# Designing a minibinder against a 4Fe-4S dicluster protein

The target is a protein containing a 4Fe-4S dicluster domain, from the Terrabacteria group.

Target sequence: MAKFLVKFNVDKCKGCELCVSVCPKNILAISTTEVNAKGYHPASITDMDSCIGCASCATICPDCVISIYAE

Starting binder sequence: SPSNMMRRFLDKVRKTVDKLAKKHPKDMDELKKLAKKGDKKKLHDLADKVADKWTKETFDDFKKEFPDVTFEMVKDHIKAGAILHAILAN

The predicted pose of the binder on its target:
Amino acid sequence: MAKFLVKFNVDKCKGCELCVSVCPKNILAISTTEVNAKGYHPASITDMDSCIGCASCATICPDCVISIYAE
Amino acid sequence: SPSNMMRRFLDKVRKTVDKLAKKHPKDMDELKKLAKKGDKKKLHDLADKVADKWTKETFDDFKKEFPDVTFEMVKDHIKAGAILHAILAN
């Protein structure tokens, strides 16, 4: 099974939670403690190894925060 | 190549979700209602059931093109596609 790497451009994230809603593995979350340079709580991934590479999170993100790479 | 195979698989998922959303408008309408309300738990619970149903209808077709695919792999991707389709329709 291929492994996937998910990267976030955290300073572009406005915390809209659309990526959280679309993830079929429920492995994305908005940080409750971290604040980016623009004052928003950014999205993060809680279990990288469970990513299936569907790219729905990258597709839905209106701020182009998320990139997915196959390893 | 592995990247070409993954691209083909994701394309098939997208086309399958588009087709099944039209074939099962009640399933998609309920997903859209939950997406609008922002009820993430209910959206994911319903999407899991819809993805199971849609995968049962289409798994043999996926298996013909992608012999190593499992039901769970197809279901997980169809679930993501159905949720995405419901959110983008708003």

Every structure and outcome described here is computed, and none is measured.

## Helix 4 and the flanking salt bridges

What happens with tryptophan in place of the binder's His77, a helix 4 residue that lies against the target's Ile52 and Cys54 and hydrogen bonds to the Ile52 backbone? The predicted effect is negative. No reliable bound arrangement emerges, so we can only suspect that the larger ring fits this loop poorly. The starting design remains the template, the best design so far and the basis for the next candidate.

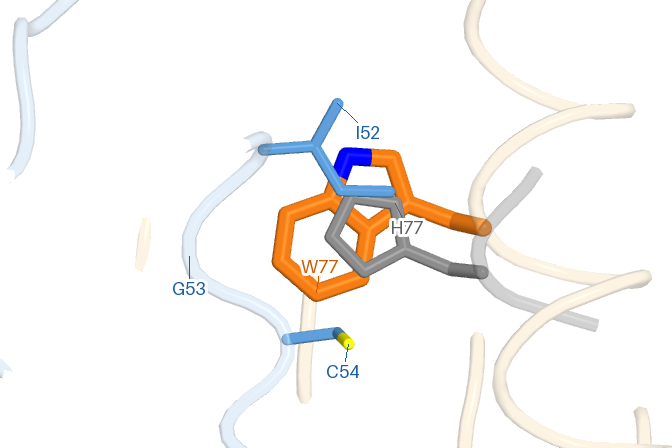
Tryptophan (orange) in place of the binder's His77 (gray), with the target's Ile52, Gly53 and Cys54 (blue). In every panel, a dashed line is a polar contact in that particular model; the discussion ignores those that don't recur across predictions.

Further along helix 4, Leu84 rests on the target's Val22, Ser56, Thr59 and Ile60. What does threonine in its place do? The modelled interaction gets stronger, and this candidate becomes the template. Thr84 only grazes the target's Val22, Ser56 and Ile60, while the binder's Lys40 gains contact with target Val20. A smaller side chain may let the binder settle more favorably as a whole.

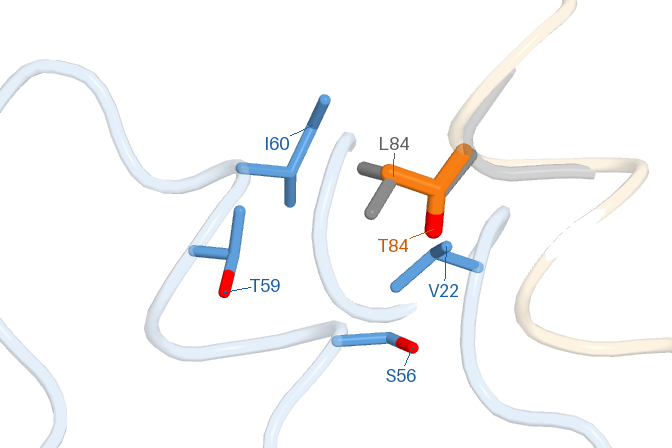
Threonine in place of binder Leu84, with the target's Val22, Ser56, Thr59 and Ile60.

The binder's Lys40, on helix 3, forms a salt bridge with target Glu17 besides touching Val20, and its His77 lies against target Ile52 and Cys54. How about histidine in place of Lys40 and arginine in place of His77? Predicted binding is sharply reduced, and the binder cannot be placed with confidence. Histidine, shorter and mostly uncharged, would probably lose the salt bridge, but either replacement could be responsible.

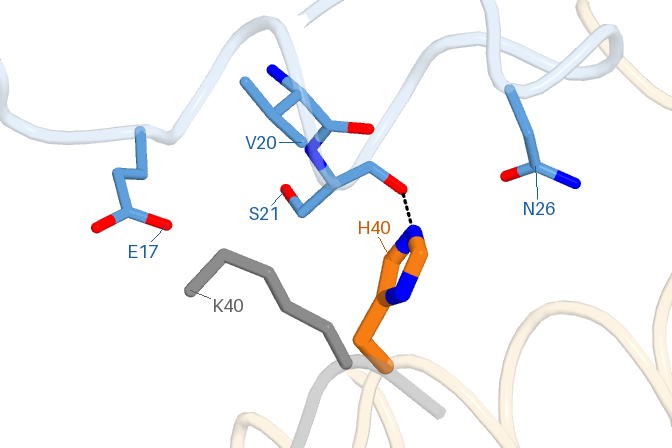
Histidine in place of binder Lys40, with the target's Glu17, Val20, Ser21 and Asn26.

On helix 4, Asp76 pairs with the target's Lys25, Ile83 touches its Val22, and Leu88 touches its Ile60. What follows from asparagine in place of Asp76, valine in place of Ile83 and alanine in place of Leu88? This candidate is expected to be a much weaker binder. Its contacts are uncertain, though removing a charge and trimming hydrophobic side chains plausibly loosens the helix along its length.

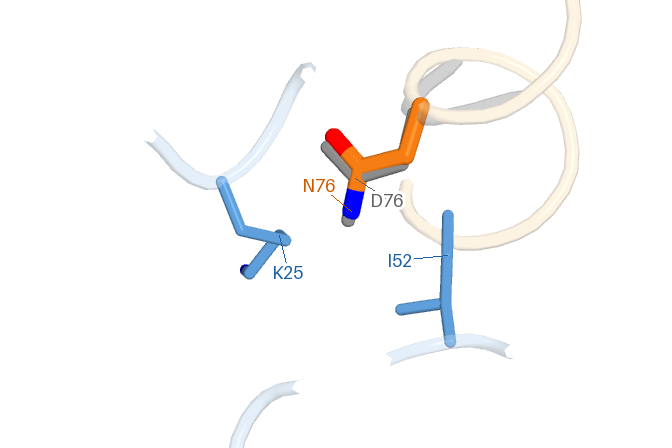
Asparagine in place of binder Asp76, overlaid on the template's bound position, with the target's Lys25 and Ile52.

## Helix 1 and the loop around target Cys54

On the binder's helix 1, Met6 touches the target's Phe4 and Gly53, while Arg7 has no lasting partner. What if phenylalanine stands in place of both? Predicted binding is improved, and both replacements enter the template. Phe6 keeps the methionine's partners, and Phe7 makes no steady contact. An aromatic ring may suit the target's Phe4, although the replacements arrive together and neither can claim the gain.

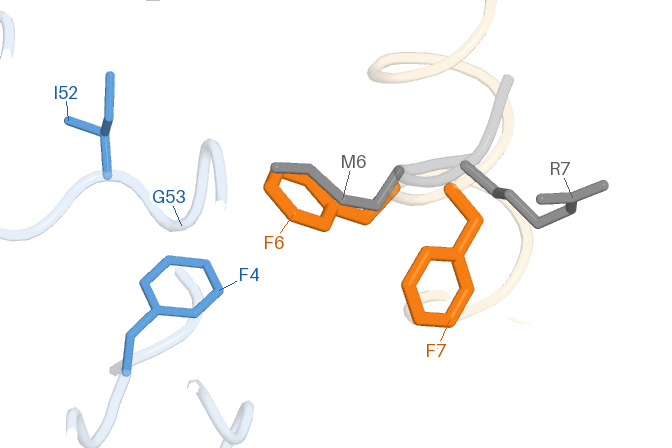
Phenylalanine in place of binder Met6 and Arg7, with the target's Phe4, Ile52 and Gly53.

In this template, the binder's His77 hydrogen bonds to the backbone of target Ile52 and touches both that residue and Cys54. How does isoleucine fare in its place? The modelled interaction gets far weaker, with no dependable picture of the complex. Isoleucine's side chain cannot form a hydrogen bond, which may matter in these surroundings.

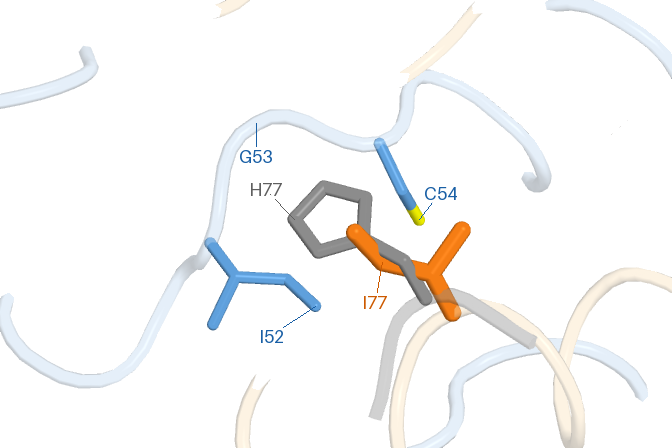
Isoleucine in place of binder His77, with the target's Ile52, Gly53 and Cys54.

A helical turn away, the binder's Ala80 presses against the target's Pro24 and Cys54. What comes of glycine in place of Ala80? The replacement is predicted to strengthen binding and is carried forward. The Gly80 backbone hydrogen bonds to target Ser56, and the binder's Thr84 now reaches target Thr59. Removing the methyl group probably lets the helix approach more closely, enough to outweigh glycine's usual cost to helix stability.

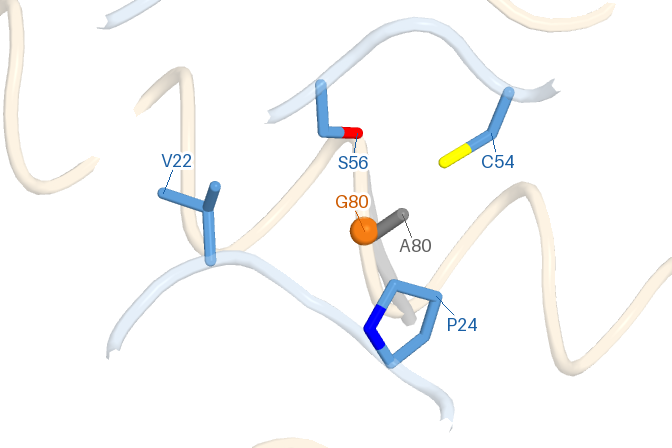
Glycine in place of binder Ala80, with the target's Val22, Pro24, Cys54 and Ser56.

With that glycine installed, the binder's His77 still touches target Ile52 and Cys54 and keeps its hydrogen bond. What does isoleucine in place of His77 do now? The predicted effect is again strongly negative. Ile77 touches only Cys54 on the target. The binder's Phe7 gains target Ala70 and its Arg14 bonds to the Cys54 backbone, but its Lys40 leaves target Val20 and its Thr84 leaves target Thr59. The binder seems to shift, gaining too little on helix 1 to cover the losses.

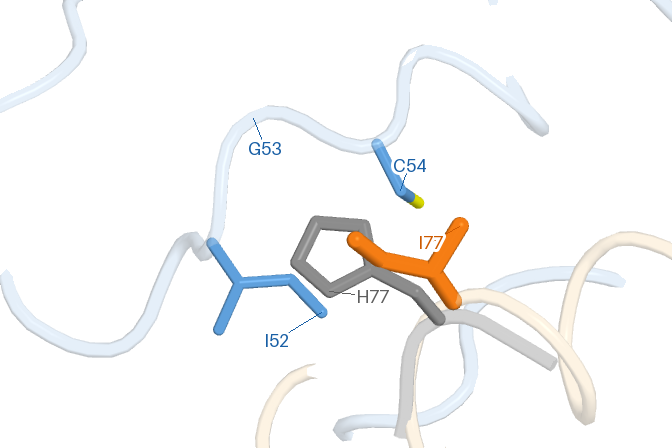
Isoleucine in place of binder His77, beside the target's Ile52, Gly53 and Cys54.

## Helix 3 and the middle of helix 4

The binder's Asp61, on helix 3, makes no regular contact with the target. What should we expect from glutamate in its place? Predicted binding is essentially unchanged, and the template keeps aspartate. Glu61 also finds no partner, as seems natural for a like-charged replacement away from the interface. A hydrogen bond appears between binder Lys79 and the backbone of target Pro24, without evident benefit.

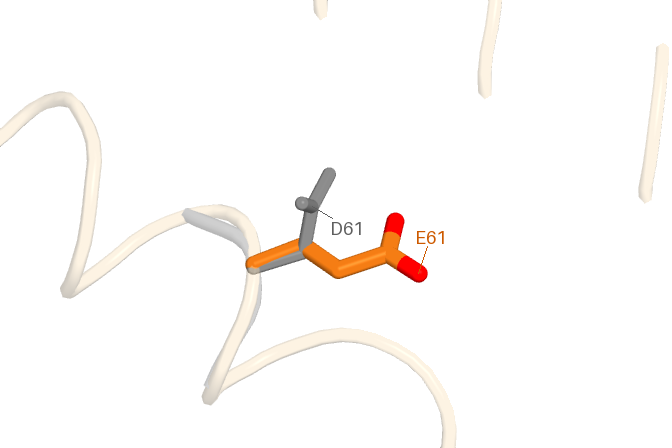
Glutamate in place of binder Asp61, with no target residue near enough to draw.

The binder's Gly81, on helix 4, just brushes the target's Ser56. How does glutamate in place of Gly81 change things? It is predicted to weaken binding. Glu81 makes the same faint contact, and binder Thr84 loses target Thr59. A long, charged side chain may disturb the helix's close approach while finding no partner for its charge.

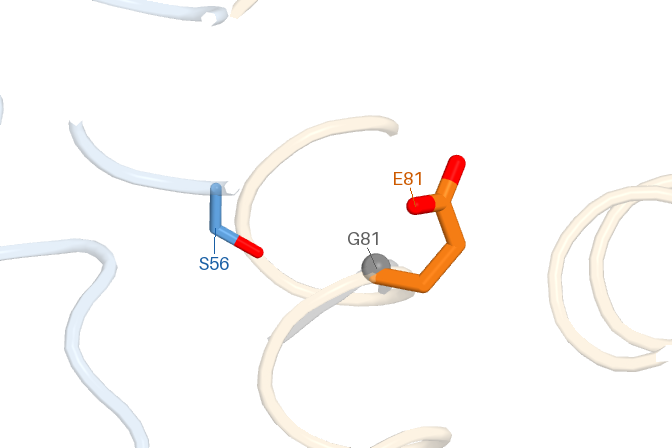
Glutamate in place of binder Gly81, with the target's Ser56.

The binder's Phe6 lies on target Phe4 and Gly53, its Lys79 on target Pro24, and its Thr84 on target Thr59. What about asparagine in place of Phe6, leucine in place of Lys79 and arginine in place of Thr84? Predicted binding is greatly reduced, and the binder's position is left unresolved. Losing the aromatic ring or crowding the threonine's site could each do harm, but the three effects cannot be separated.

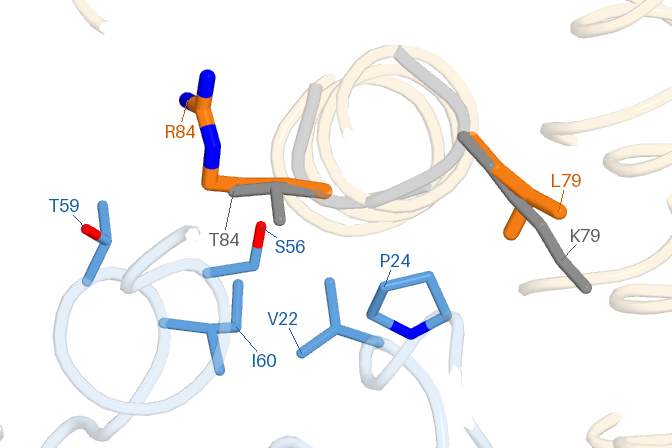
Arginine in place of binder Thr84 and leucine in place of Lys79, with the target's Val22, Pro24, Ser56, Thr59 and Ile60.

On helix 3, the binder's His44 hydrogen bonds to the target's Asn26 and Ser21 backbone. What if we combine methionine in place of His44 with tyrosine in place of Thr84, the neighbor of target Thr59? The modelled interaction gets much weaker, and no trustworthy complex results. Methionine cannot reproduce histidine's hydrogen bonds, and tyrosine may be too large where threonine outperforms leucine. Either could account for the loss.

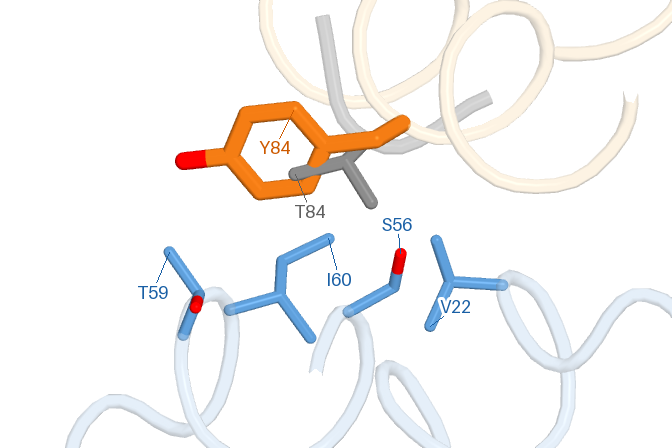
Tyrosine in place of binder Thr84, with the target's Val22, Ser56, Thr59 and Ile60.

## The target's central loops and adjoining helices

The binder's Leu10, on helix 1, lightly touches the target's Gly53 and Cys54. Which way does glutamine in place of Leu10 move the prediction? This candidate is expected to be a weaker binder, even though Gln10 hydrogen bonds to the Gly53 backbone. A polar group must give up water to enter an interface, and the new bond may not repay that cost.

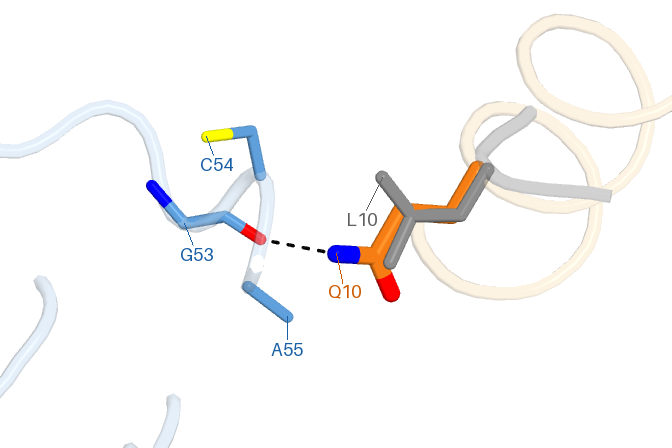
Glutamine in place of binder Leu10, with the target's Gly53, Cys54 and Ala55.

The binder's Lys40 meets target Glu17 and Val20, its His77 meets target Ile52 and Cys54, and its Gly80 bonds to target Ser56. What results from histidine in place of Lys40, asparagine in place of His77 and alanine in place of Gly80? The predicted effect is strongly negative, with contacts too uncertain to read. Alanine undoes an earlier gain, and the other replacements probably disturb the salt bridge and the fit against the loop, in unknown proportions.

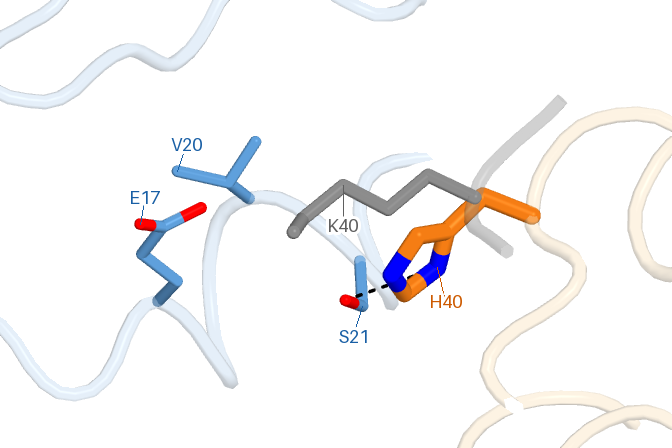
Histidine in place of binder Lys40, with the target's Glu17, Val20 and Ser21.

The binder's Lys79 leans on target Pro24, and its Leu88 on target Ile60. How do glutamine in place of Lys79 and methionine in place of Leu88 fare? Together they are predicted to weaken binding greatly, leaving no convincing bound structure. Both look mild, so perhaps these contacts depend on side-chain shape, but there are no reliable new contacts to explain the result.

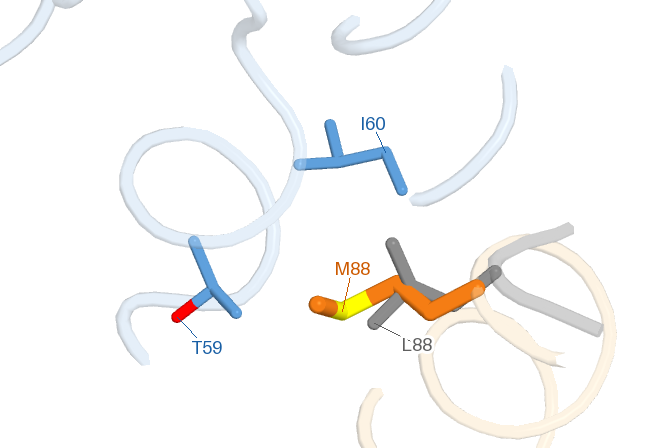
Methionine in place of binder Leu88, with the target's Thr59 and Ile60.

The binder's Arg14, on helix 1, has no steady partner, its His77 bonds to target Ile52 and touches Cys54, and its Gly81 grazes target Ser56. What happens with tryptophan in place of Arg14, isoleucine in place of His77 and serine in place of Gly81? The modelled interaction gets stronger, and all three join the template.

Trp14 hydrogen bonds to the target's Cys54 backbone and lies against its Ser56 and Thr59. Ile77 touches target Cys54, and Ser81 only skims Ser56. The binder's Phe7, Leu10 and Asp76 gain packing against target Ala70, Cys54 and Ile52 respectively, while its Lys40 loses target Val20 and its His44 loses target Asn26. Isoleucine alone does badly on the same template, so its companions must make the difference. Tryptophan, offering a broad ring and a hydrogen bond donor, is the likelier contributor, but no candidate separates it from serine.

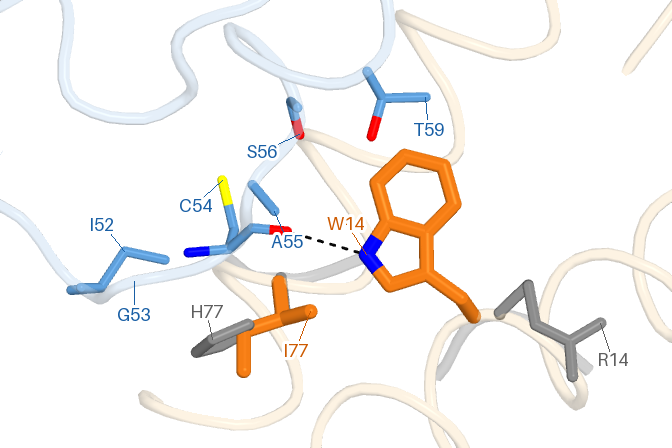
Isoleucine in place of binder His77 and tryptophan in place of Arg14, with the target's Ile52 through Ser56 and Thr59.

The binder's Leu10 and Ile77 now both touch target Cys54. What about phenylalanine in place of Leu10 and methionine in place of Ile77? Predicted binding is sharply reduced, so the template stands. Both keep Cys54, with Phe10 adding target Ala55 and Met77 adding target Ile52. Binder Asp76 gains packing against target Lys25, and binder Thr84 bonds to target Ser56 but loses Ile60, while binder Phe7 loses target Ala70. The new side chains may nudge the binder out of position, though the contacts alone do not explain so large a loss.

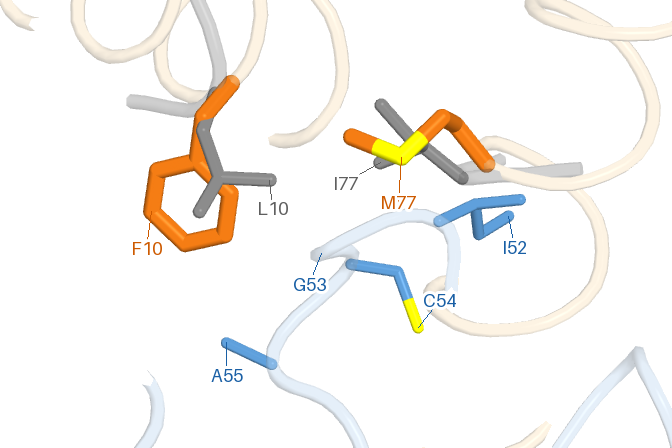
Phenylalanine in place of binder Leu10 and methionine in place of Ile77, with the target's Ile52, Gly53, Cys54 and Ala55.

## The whole interface

The best design carries Phe6, Phe7, Trp14, Ile77, Gly80, Ser81 and Thr84. Its interface is modelled with confidence, and it is expected to be a much stronger binder than the starting design.

Final sequence: SPSNMFFRFLDKVWKTVDKLAKKHPKDMDELKKLAKKGDKKKLHDLADKVADKWTKETFDDFKKEFPDVTFEMVKDIIKGSAITHAILAN

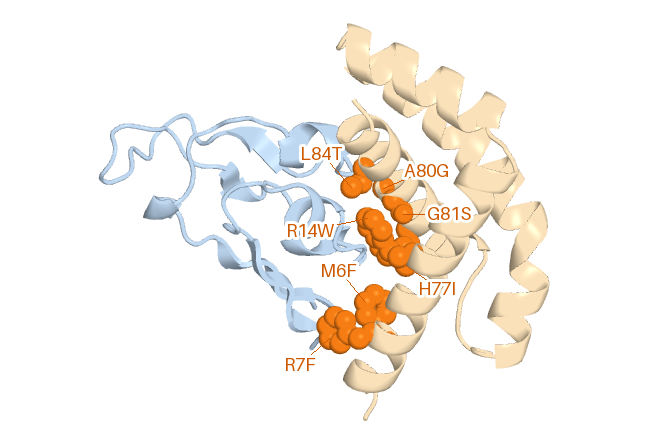
The final complex, with the target pale blue, the binder pale orange and the side chains that differ from the start as orange spheres.

What, then, does this target want? The predictions favor a closely seated helix 4, with glycine at binder position 80 bonding to target Ser56 and a compact threonine at 84 against target Thr59 and Ile60. Around them, the binder's hydrophobic Ile83, Ile87 and Leu88 cover target Val22 and Ile60, and its Lys79 rests on target Pro24. The best design also retains salt bridges from binder Lys40 and Asp76 to target Glu17 and Lys25, and a hydrogen bond from binder His44 to the target's Ser21 backbone, though none of these retained residues is tested alone.

On helix 1, the predictions favor phenylalanines at 6 and 7, taken together, near target Phe4 and Ala70, and leucine at 10 beside target Cys54. At binder position 77 they favor histidine, unless Trp14 and Ser81 accompany isoleucine. They disfavor glutamine at 10, glutamate at 81, and combinations that put bulk at 84, remove the salt-bridging charges or trim the hydrophobic face of helix 4.